The target is a Flavobacterium protein annotated as the sensor of an ECF-type sigma factor; the sequence used may be a single domain of it.

Target sequence: MKKLLLTLLICASSISFAQEGREGGRIDAMRIAFITERLELTPAEAEKFWPVYNAYRSREKEIRKSKYMTVRGINNANLTEKEAATALAEIEKGETDLHENRRGFISKLKQIIPALKILKLKKAEDDFNRQLLKRYRNNKD

The binder is a 114-residue nanobody.

Starting sequence: QVQLQESGGGLVQAGGSLRLSCAASGSVVKDNVVGWYRQAPGKQREFVAISGGGIAMYAGSVKGRFTISRDNAKNTVYLQMNSLEPEDTAVYYCNVFVGKVNYWGQGTQVTVSA

Structure prediction before any mutation:
Amino acid sequence: MKKLLLTLLICASSISFAQEGREGGRIDAMRIAFITERLELTPAEAEKFWPVYNAYRSREKEIRKSKYMTVRGINNANLTEKEAATALAEIEKGETDLHENRRGFISKLKQIIPALKILKLKKAEDDFNRQLLKRYRNNKD
Amino acid sequence: QVQLQESGGGLVQAGGSLRLSCAASGSVVKDNVVGWYRQAPGKQREFVAISGGGIAMYAGSVKGRFTISRDNAKNTVYLQMNSLEPEDTAVYYCNVFVGKVNYWGQGTQVTVSA
Repeated sequence: MKKLLLTLLICASSISFAQEGREGGRIDAMRIAFITERLELTPAEAEKFWPVYNAYRSREKEIRKSKYMTVRGINNANLTEKEAATALAEIEKGETDLHENRRGFISKLKQIIPALKILKLKKAEDDFNRQLLKRYRNNKD
Repeated sequence: QVQLQESGGGLVQAGGSLRLSCAASGSVVKDNVVGWYRQAPGKQREFVAISGGGIAMYAGSVKGRFTISRDNAKNTVYLQMNSLEPEDTAVYYCNVFVGKVNYWGQGTQVTVSA
């Protein structure tokens, strides 16, 4: 019974994770197609750009998740002054890590695509996120 | 390598409907991002619709009027266009994104008269 129950819990967690991964993966695929078109990436540029962009985004998500977990822990606990100081330092490190991650990403992109296309990336990301938000709002109706 | 051919364009009066079709060479529609874009004379090509894995997103100007769909067995992408307006007049291009490369059709003209 405990072995079967544990197996069912693991399977349920795996099913839920796979479901989220599939939807996230489909949105990421659409993001890749959208940005590739907007930046007018050549096949050669796209081949080099996307591994770098994906690594950048993966690291960004990791840092933001860590910051979120720190902030959530603060809100759910009675902290000593020492614990609060540690949490503050973790938040400050997270901000630094985000900045350094973005700076390193831009530095790598300069070796791959023209600066004009790098400038277009910010707008392309914003435009895609705006369309994604509109889809999300309409699905709530 | 991937070749796309649009059809179904034409002249239609405002308020009318058209259904565009895009036949692809090879089995590339099922597992890839597909889309429709359009270009009016003197303007840049603009996003109309994009779909991946049963999820679709639309430009604000066409939301609620246009529907992207696909038939995997026929390796075909569709755009159902309802409540057409003169501002929808453009050459419409089918798009499939395969292996980090955008493939395009030749385009089909849609003209919406007042």

Both chains are numbered sequentially, without an antibody numbering scheme. The site is helical. At the start, the binder's CDR2 lies against target Arg26, Met30 and the stretch from Phe128 to Arg135, while CDR3 meets Ile32, Ala33, Thr36, Pro43 and Trp50. Framework Arg45 forms a salt bridge with target Glu37.

All structures and binding outcomes here are computer predictions, not measurements. Each trial applies one or more swaps to the incumbent, the best design so far, and is compared with it.

## Trial 1: G52A

Binder Gly52, in CDR2, only grazes target Arg26 and Met30. With alanine there, predicted binding is sharply reduced, and the starting design remains the incumbent. The variant has no reliable pose, so the cost of one added methyl group goes unexplained.

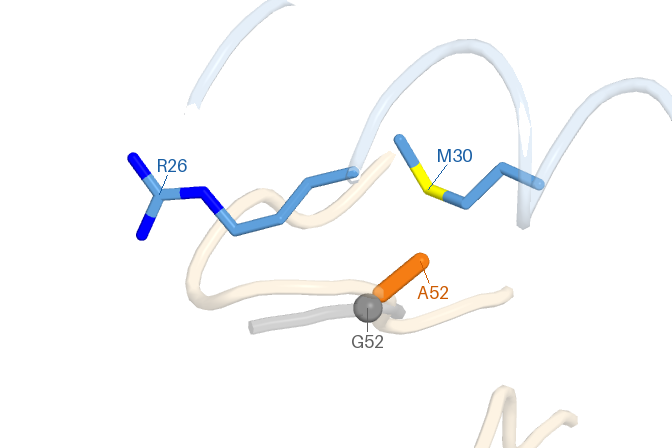
G52A overlaid on the incumbent's pose near Arg26 and Met30, with the old side chain gray, the new one orange and target residues blue. The close-ups each come from a single predicted structure, whose polar contacts are dashed; the text goes by what most predictions agree on, which may be fewer bonds.

## Trial 2: F97K

In CDR3, Phe97 rests on target Ile32, Ala33 and Thr36. The lysine variant is predicted to bind worse and is dropped. It cannot be placed confidently, but a flexible, charged side chain is probably a poor match for this largely nonpolar patch.

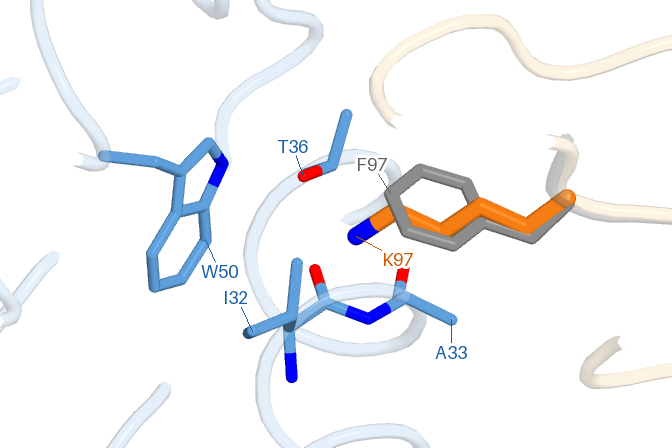
F97K overlaid on the incumbent's pose, with target Ile32, Ala33, Thr36 and Trp50.

## Trial 3: G52H and N102F

Gly52 lies at the edge of target Arg26 and Met30, and CDR3's Asn102 skims Ala33, Thr36 and Glu37. Predicted binding is greatly improved, and this variant becomes the incumbent. Both new rings pack against the residues their predecessors hardly reached. Filling these gaps likely helps, though neither swap can be credited alone. Position 52 evidently has room for more than glycine.

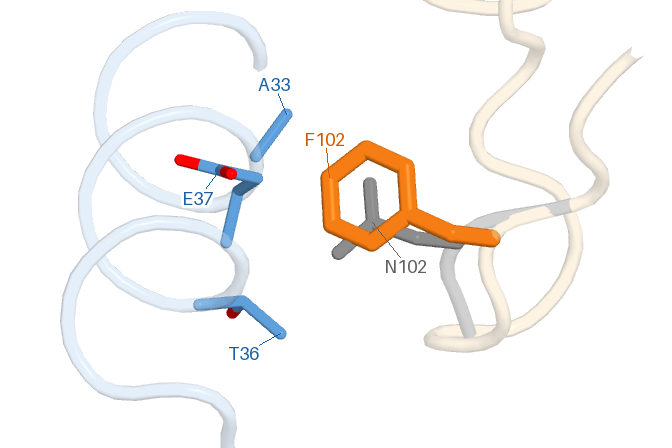
N102F beside target Ala33, Thr36 and Glu37.

## Trial 4: I55P and F102M

CDR2's Ile55 contacts target Glu23, Arg26, Met30 and Arg135, while Phe102 covers Ala33, Thr36 and Glu37. The pair is predicted to bind much worse and is discarded. No dependable pose emerges. Proline may distort the loop, and methionine lacks the flat ring, so either could be responsible.

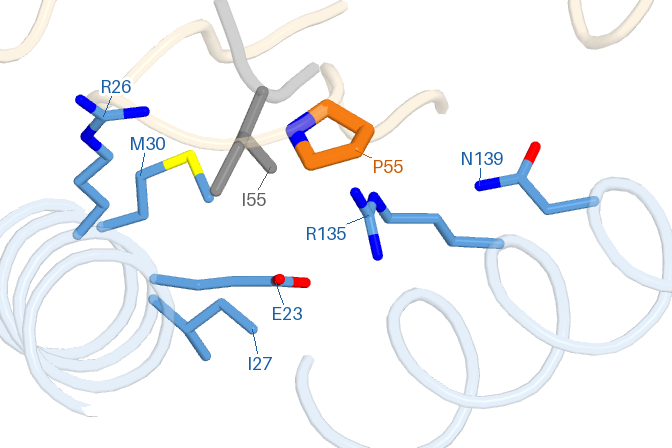
I55P overlaid on the incumbent's pose, with target residues including Glu23, Arg26, Met30 and Arg135.

## Trial 5: K100Y

Lys100 of CDR3 lies against target Ala46 and Trp50. With tyrosine, predicted binding is improved, so the swap is carried forward. Tyr100 keeps both contacts and adds Ile32 and Glu47, while binder His52 picks up Ala29. A broad ring probably covers the surface around Trp50 better than a slender lysine does.

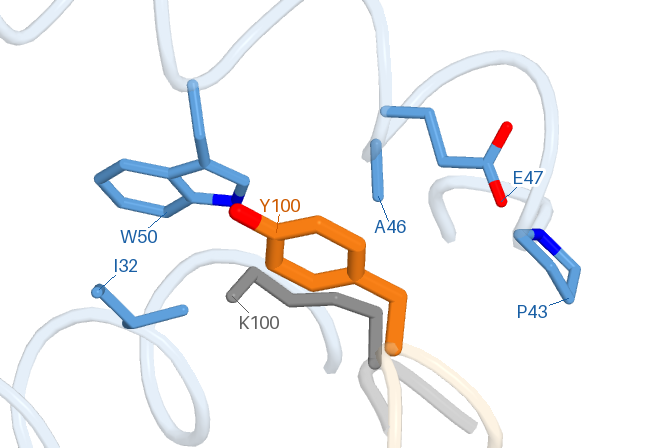
K100Y among target Ile32, Pro43, Ala46, Glu47 and Trp50.

## Trial 6: Y58H

CDR2's Tyr58 makes only glancing contact with target Gln131. Predicted binding is essentially unchanged by histidine, and the incumbent stays. His58 is just as peripheral, which suggests that this side chain contributes little.

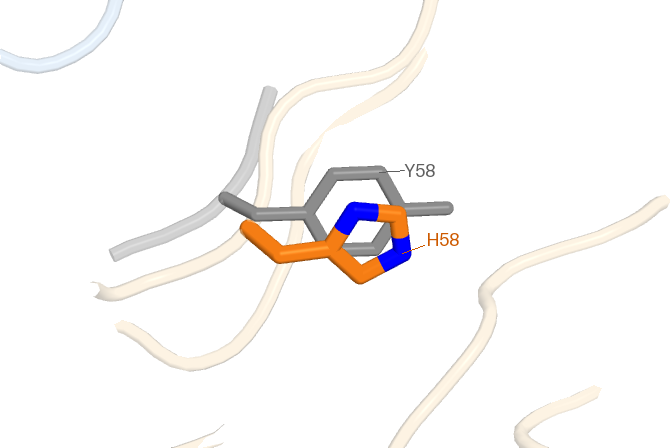
Y58H, with no target residue close enough to draw.

## Trial 7: S51G and G54D

Both swaps are in CDR2, where Ser51 brushes target Met30 and Gly54 has no lasting contact. The variant is predicted to bind better and takes over as incumbent. Gly51 still only brushes Met30, but Asp54 forms a salt bridge with Arg26.

Nearby contacts rearrange. Binder Phe47, Ile55 and Met57 gain target Leu132, Tyr136 and Leu133, respectively. Gly53 loses its backbone hydrogen bond to Arg26, His52 leaves Ala29, and Ile55 leaves Arg135. The charge pair is a plausible source of the gain, but glycine may also help the loop settle.

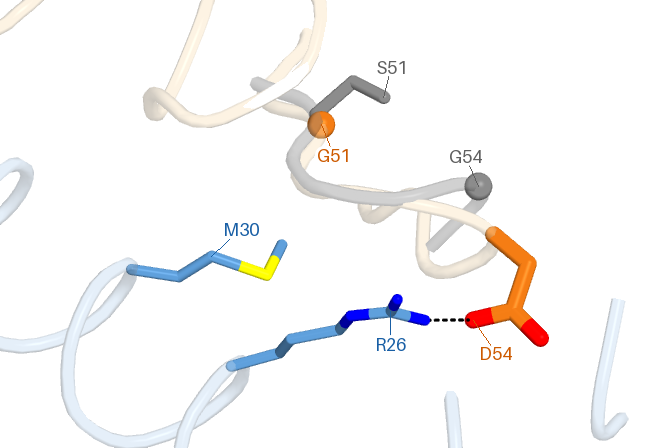
G54D and S51G near target Arg26 and Met30.

## Trial 8: M57D

CDR2's Met57 nestles among target Ile27, Met30, Phe128, Leu132, Leu133 and Tyr136. Aspartate reduces predicted binding and is not kept. Asp57 touches only Gln131 and Leu132, with a hydrogen bond to the Leu132 backbone. That bond probably cannot repay the loss of a long nonpolar side chain from a hydrophobic pocket.

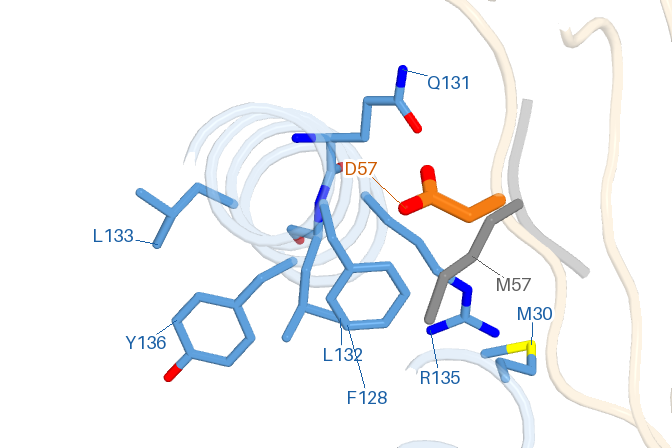
M57D with target residues including Met30, Phe128, Gln131, Leu132, Leu133 and Tyr136.

## Trial 9: F97Y and F102Y

Each swap adds a hydroxyl to a CDR3 ring: Phe97 on target Ile32, Ala33 and Thr36, and Phe102 on Ala33, Thr36 and Glu37. The variant is predicted to bind worse, so both phenylalanines stay. The tyrosines retain this packing, with Tyr97 hydrogen bonding to Thr36 and Tyr102 to the Ala33 backbone, but binder Tyr100 loses Ile32. Stripping water from the hydroxyls may cost more than the new bonds return.

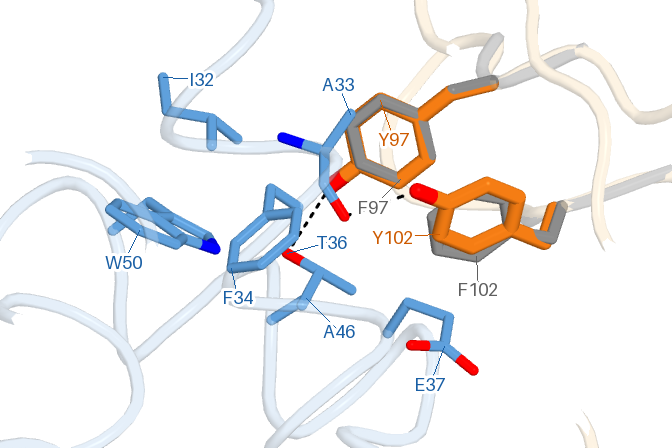
F97Y and F102Y with target residues including Ile32, Ala33, Thr36 and Glu37.

## Trial 10: I50T and Y100F

Ile50 of CDR2 presses on target Met30, and Tyr100 spans Ile32, Ala46, Glu47 and Trp50. Predicted binding is reduced, leaving the incumbent in place. Phe100 keeps the tyrosine's partners, whereas Thr50 scarcely reaches Met30. The contacts with Leu132, Leu133 and Tyr136 gained in trial 7 also disappear. This points toward the smaller, more polar threonine, without clearing Y100F.

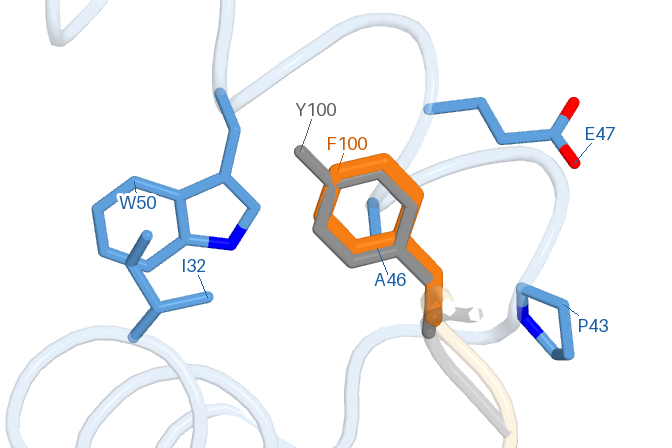
Y100F among target Ile32, Pro43, Ala46, Glu47 and Trp50.

## Trial 11: Y58K and V101A

In the incumbent, the backbone of Tyr58 hydrogen bonds to target Arg135, and CDR3's Val101 sits on Pro43. Predicted binding stays about level, and neither swap is adopted. Lys58 only skims Leu132 and Arg135, and Ala101 hardly meets Pro43. The contacts that fade appear to matter little.

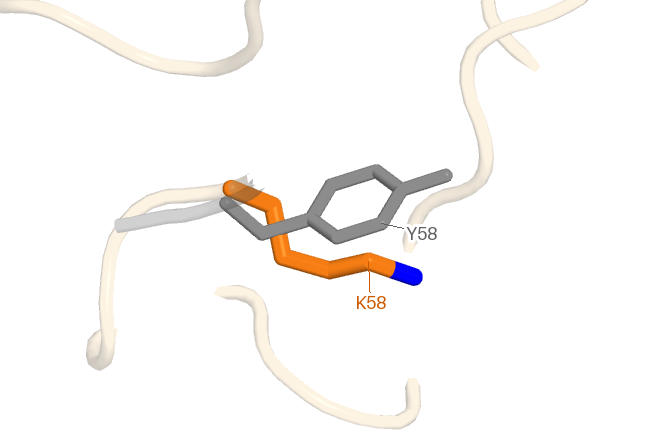
Y58K, with no target residue near enough to be shown.

## Trial 12: G51M and F97V

Gly51 is in marginal contact with target Met30, while Phe97 covers Ile32, Ala33 and Thr36. This variant is predicted to bind far worse and is set aside. Met51 gains no packing, Val97 merely grazes Ala33, and the trial 7 contacts with Leu132, Leu133 and Tyr136 are lost. Valine is probably too short for its patch, and methionine may also disturb CDR2.

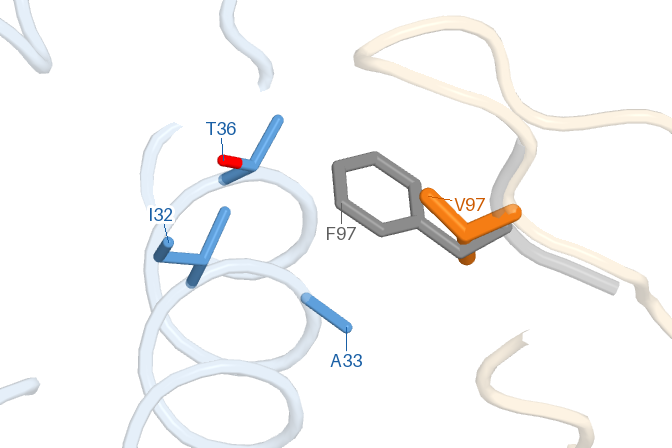
F97V beside target Ile32, Ala33 and Thr36.

## Trial 13: D54W and F97Y

Asp54 pairs with target Arg26, and Phe97 lies on Ile32, Ala33 and Thr36. Predicted binding falls steeply, and the incumbent holds. Trp54 packs on Glu23 and Arg26 but cannot form the salt bridge, while Tyr97 again hydrogen bonds to Thr36. The binder shifts, losing the same three trial 7 contacts. Trading charge for bulk likely hurts, although Tyr97 may share the blame.

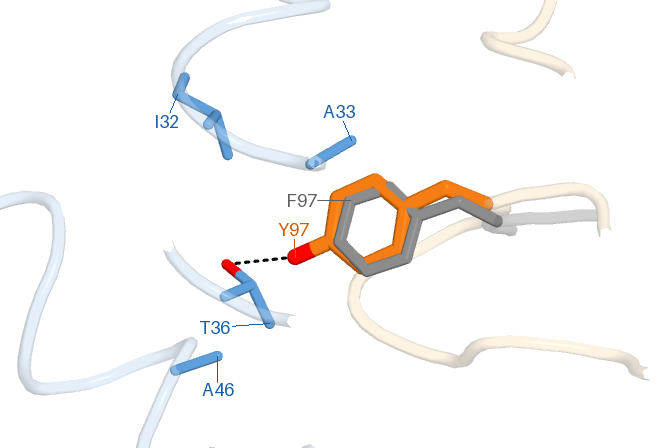
F97Y with target Ile32, Ala33, Thr36 and Ala46.

## Trial 14: G53I and Y100Q

CDR2's Gly53 just reaches target Arg26, and Tyr100 rests on Ile32, Ala46, Glu47 and Trp50. Together the swaps greatly reduce predicted binding and are rejected. Ile53 packs on Arg26, but Gln100 loses Ile32 and only brushes its other partners. Those three trial 7 contacts go too. Both the missing ring and a stiffer CDR2 are plausible causes.

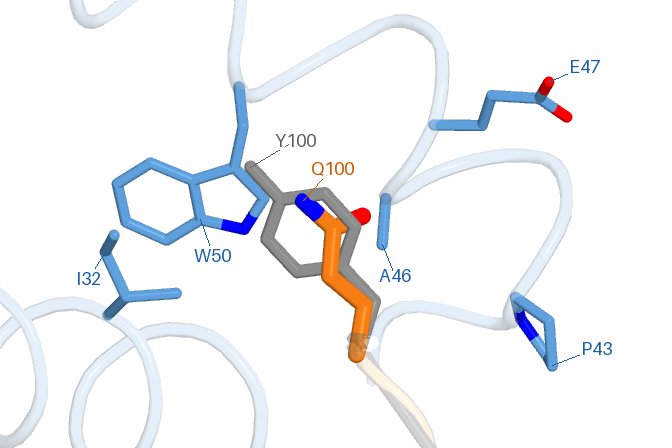
Y100Q among target Ile32, Pro43, Ala46, Glu47 and Trp50.

## Trial 15: V101I

Binder Val101 touches only target Pro43. With isoleucine, predicted binding is effectively unchanged, so valine stays. Ile101 makes the same contact, and its extra carbon apparently finds nothing more to cover.

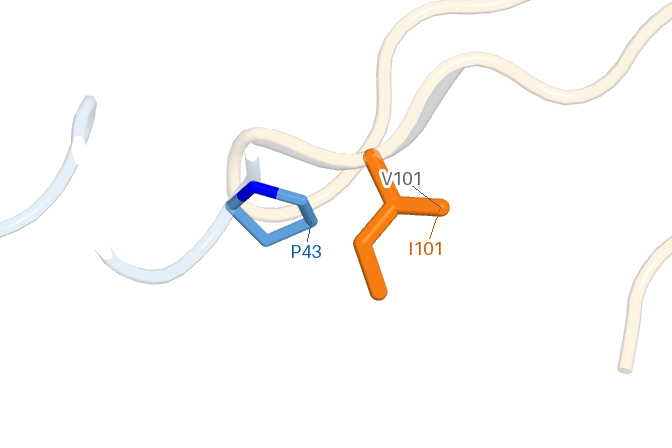
V101I next to target Pro43.

## Trial 16: I55W

Ile55 fits against target Glu23, Arg26, Met30 and Tyr136. The tryptophan variant is predicted to bind worse and is not retained. Trp55 keeps the first three partners, but the pose moves, and binder Met57 loses Leu133 and Tyr136. The large ring seems to unseat its neighbor in the pocket.

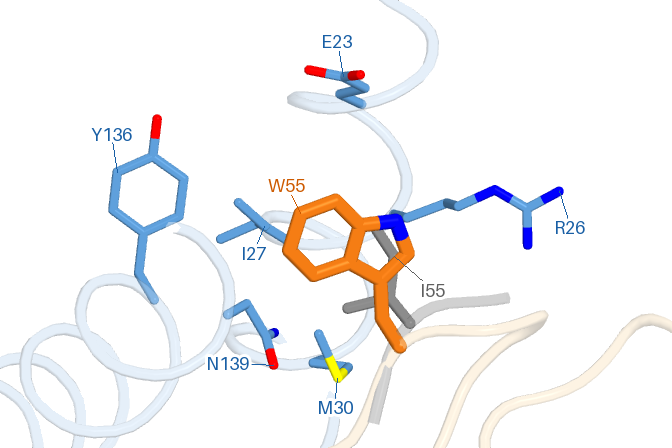
I55W with target residues including Glu23, Arg26, Met30 and Tyr136.

## Trial 17: D54Q and F102L

Asp54 holds the salt bridge to target Arg26, and Phe102 lies over Ala33, Thr36 and Glu37. Predicted binding is reduced, and the incumbent stands. Neutral Gln54 leaves Arg26 and only grazes Gln19, Leu102 loses Ala33, and the three trial 7 contacts are absent again. The lost charge and the smaller side chain could each contribute.

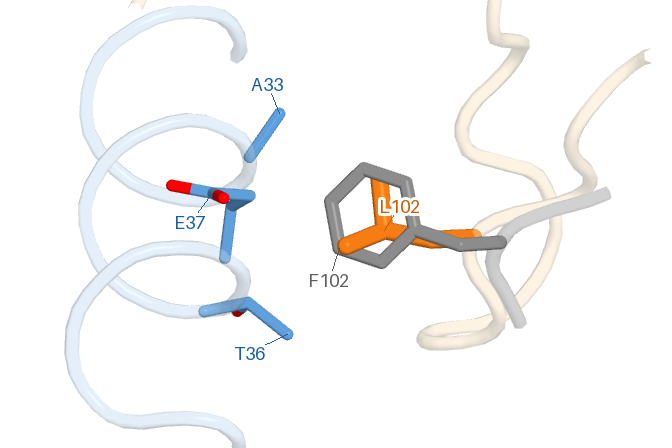
F102L beside target Ala33, Thr36 and Glu37.

## Trial 18: I50V and Y100A

These swaps shorten Ile50, which contacts target Met30, and Tyr100, which contacts Ile32, Ala46, Glu47 and Trp50. The variant is predicted to bind much worse and is dropped. It has no trustworthy pose to inspect. Removing the ring is the larger change, but its effect is not isolated.

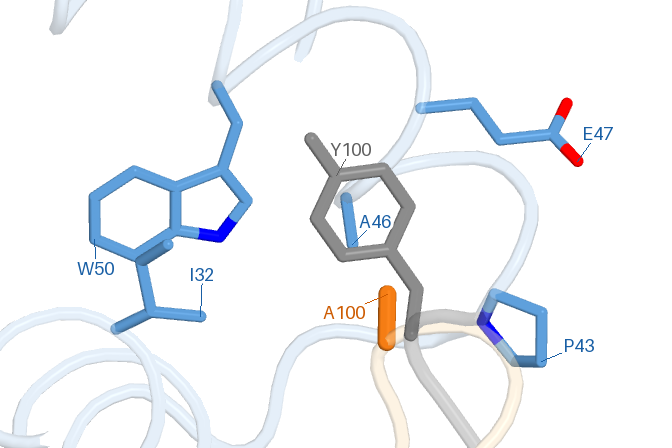
Y100A with target Ile32, Pro43, Ala46, Glu47 and Trp50.

## What the target wants

The best design is the incumbent from trial 7, carrying S51G, G52H, G54D, K100Y and N102F. It has a confidently modelled interface and is predicted to bind far better than the start.

Final sequence: QVQLQESGGGLVQAGGSLRLSCAASGSVVKDNVVGWYRQAPGKQREFVAIGHGDIAMYAGSVKGRFTISRDNAKNTVYLQMNSLEPEDTAVYYCNVFVGYVFYWGQGTQVTVSA

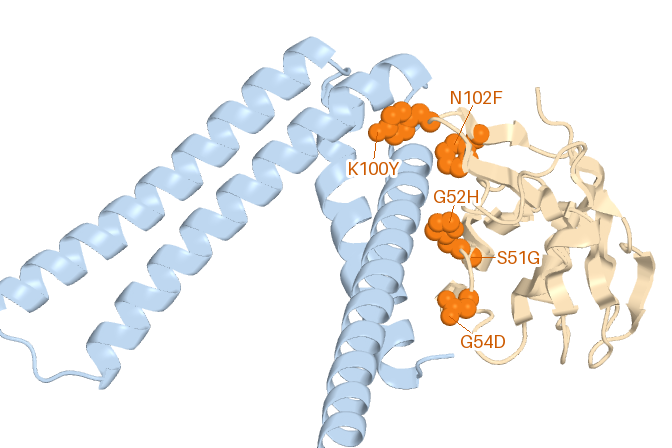
The final complex, with the target pale blue, the binder pale orange and the side chains that differ from the start as orange spheres.

In CDR3, the predictions favor aromatic rings: Phe97 on target Ile32, Ala33 and Thr36, Tyr100 beside Trp50, and Phe102 over Ala33, Thr36 and Glu37. In CDR2, they favor Met57 in the hydrophobic pocket, with Ile50, His52 and Ile55 around target Met30, and acidic Asp54 facing Arg26 in a loop that also carries Gly51. The evidence for binder positions 50, 51, 54 and 102, and for histidine at 52, comes only from paired swaps. Positions 58 and 101 tolerate the changes tried, and the framework contacts with target Phe34 and Glu37 are untested.

The predictions argue against charge at binder positions 57 and 97, tryptophan at 55, alanine at 52, and shrinking the CDR3 rings. At this site, new hydrogen bonds do not by themselves improve predicted binding; close nonpolar packing appears to matter more.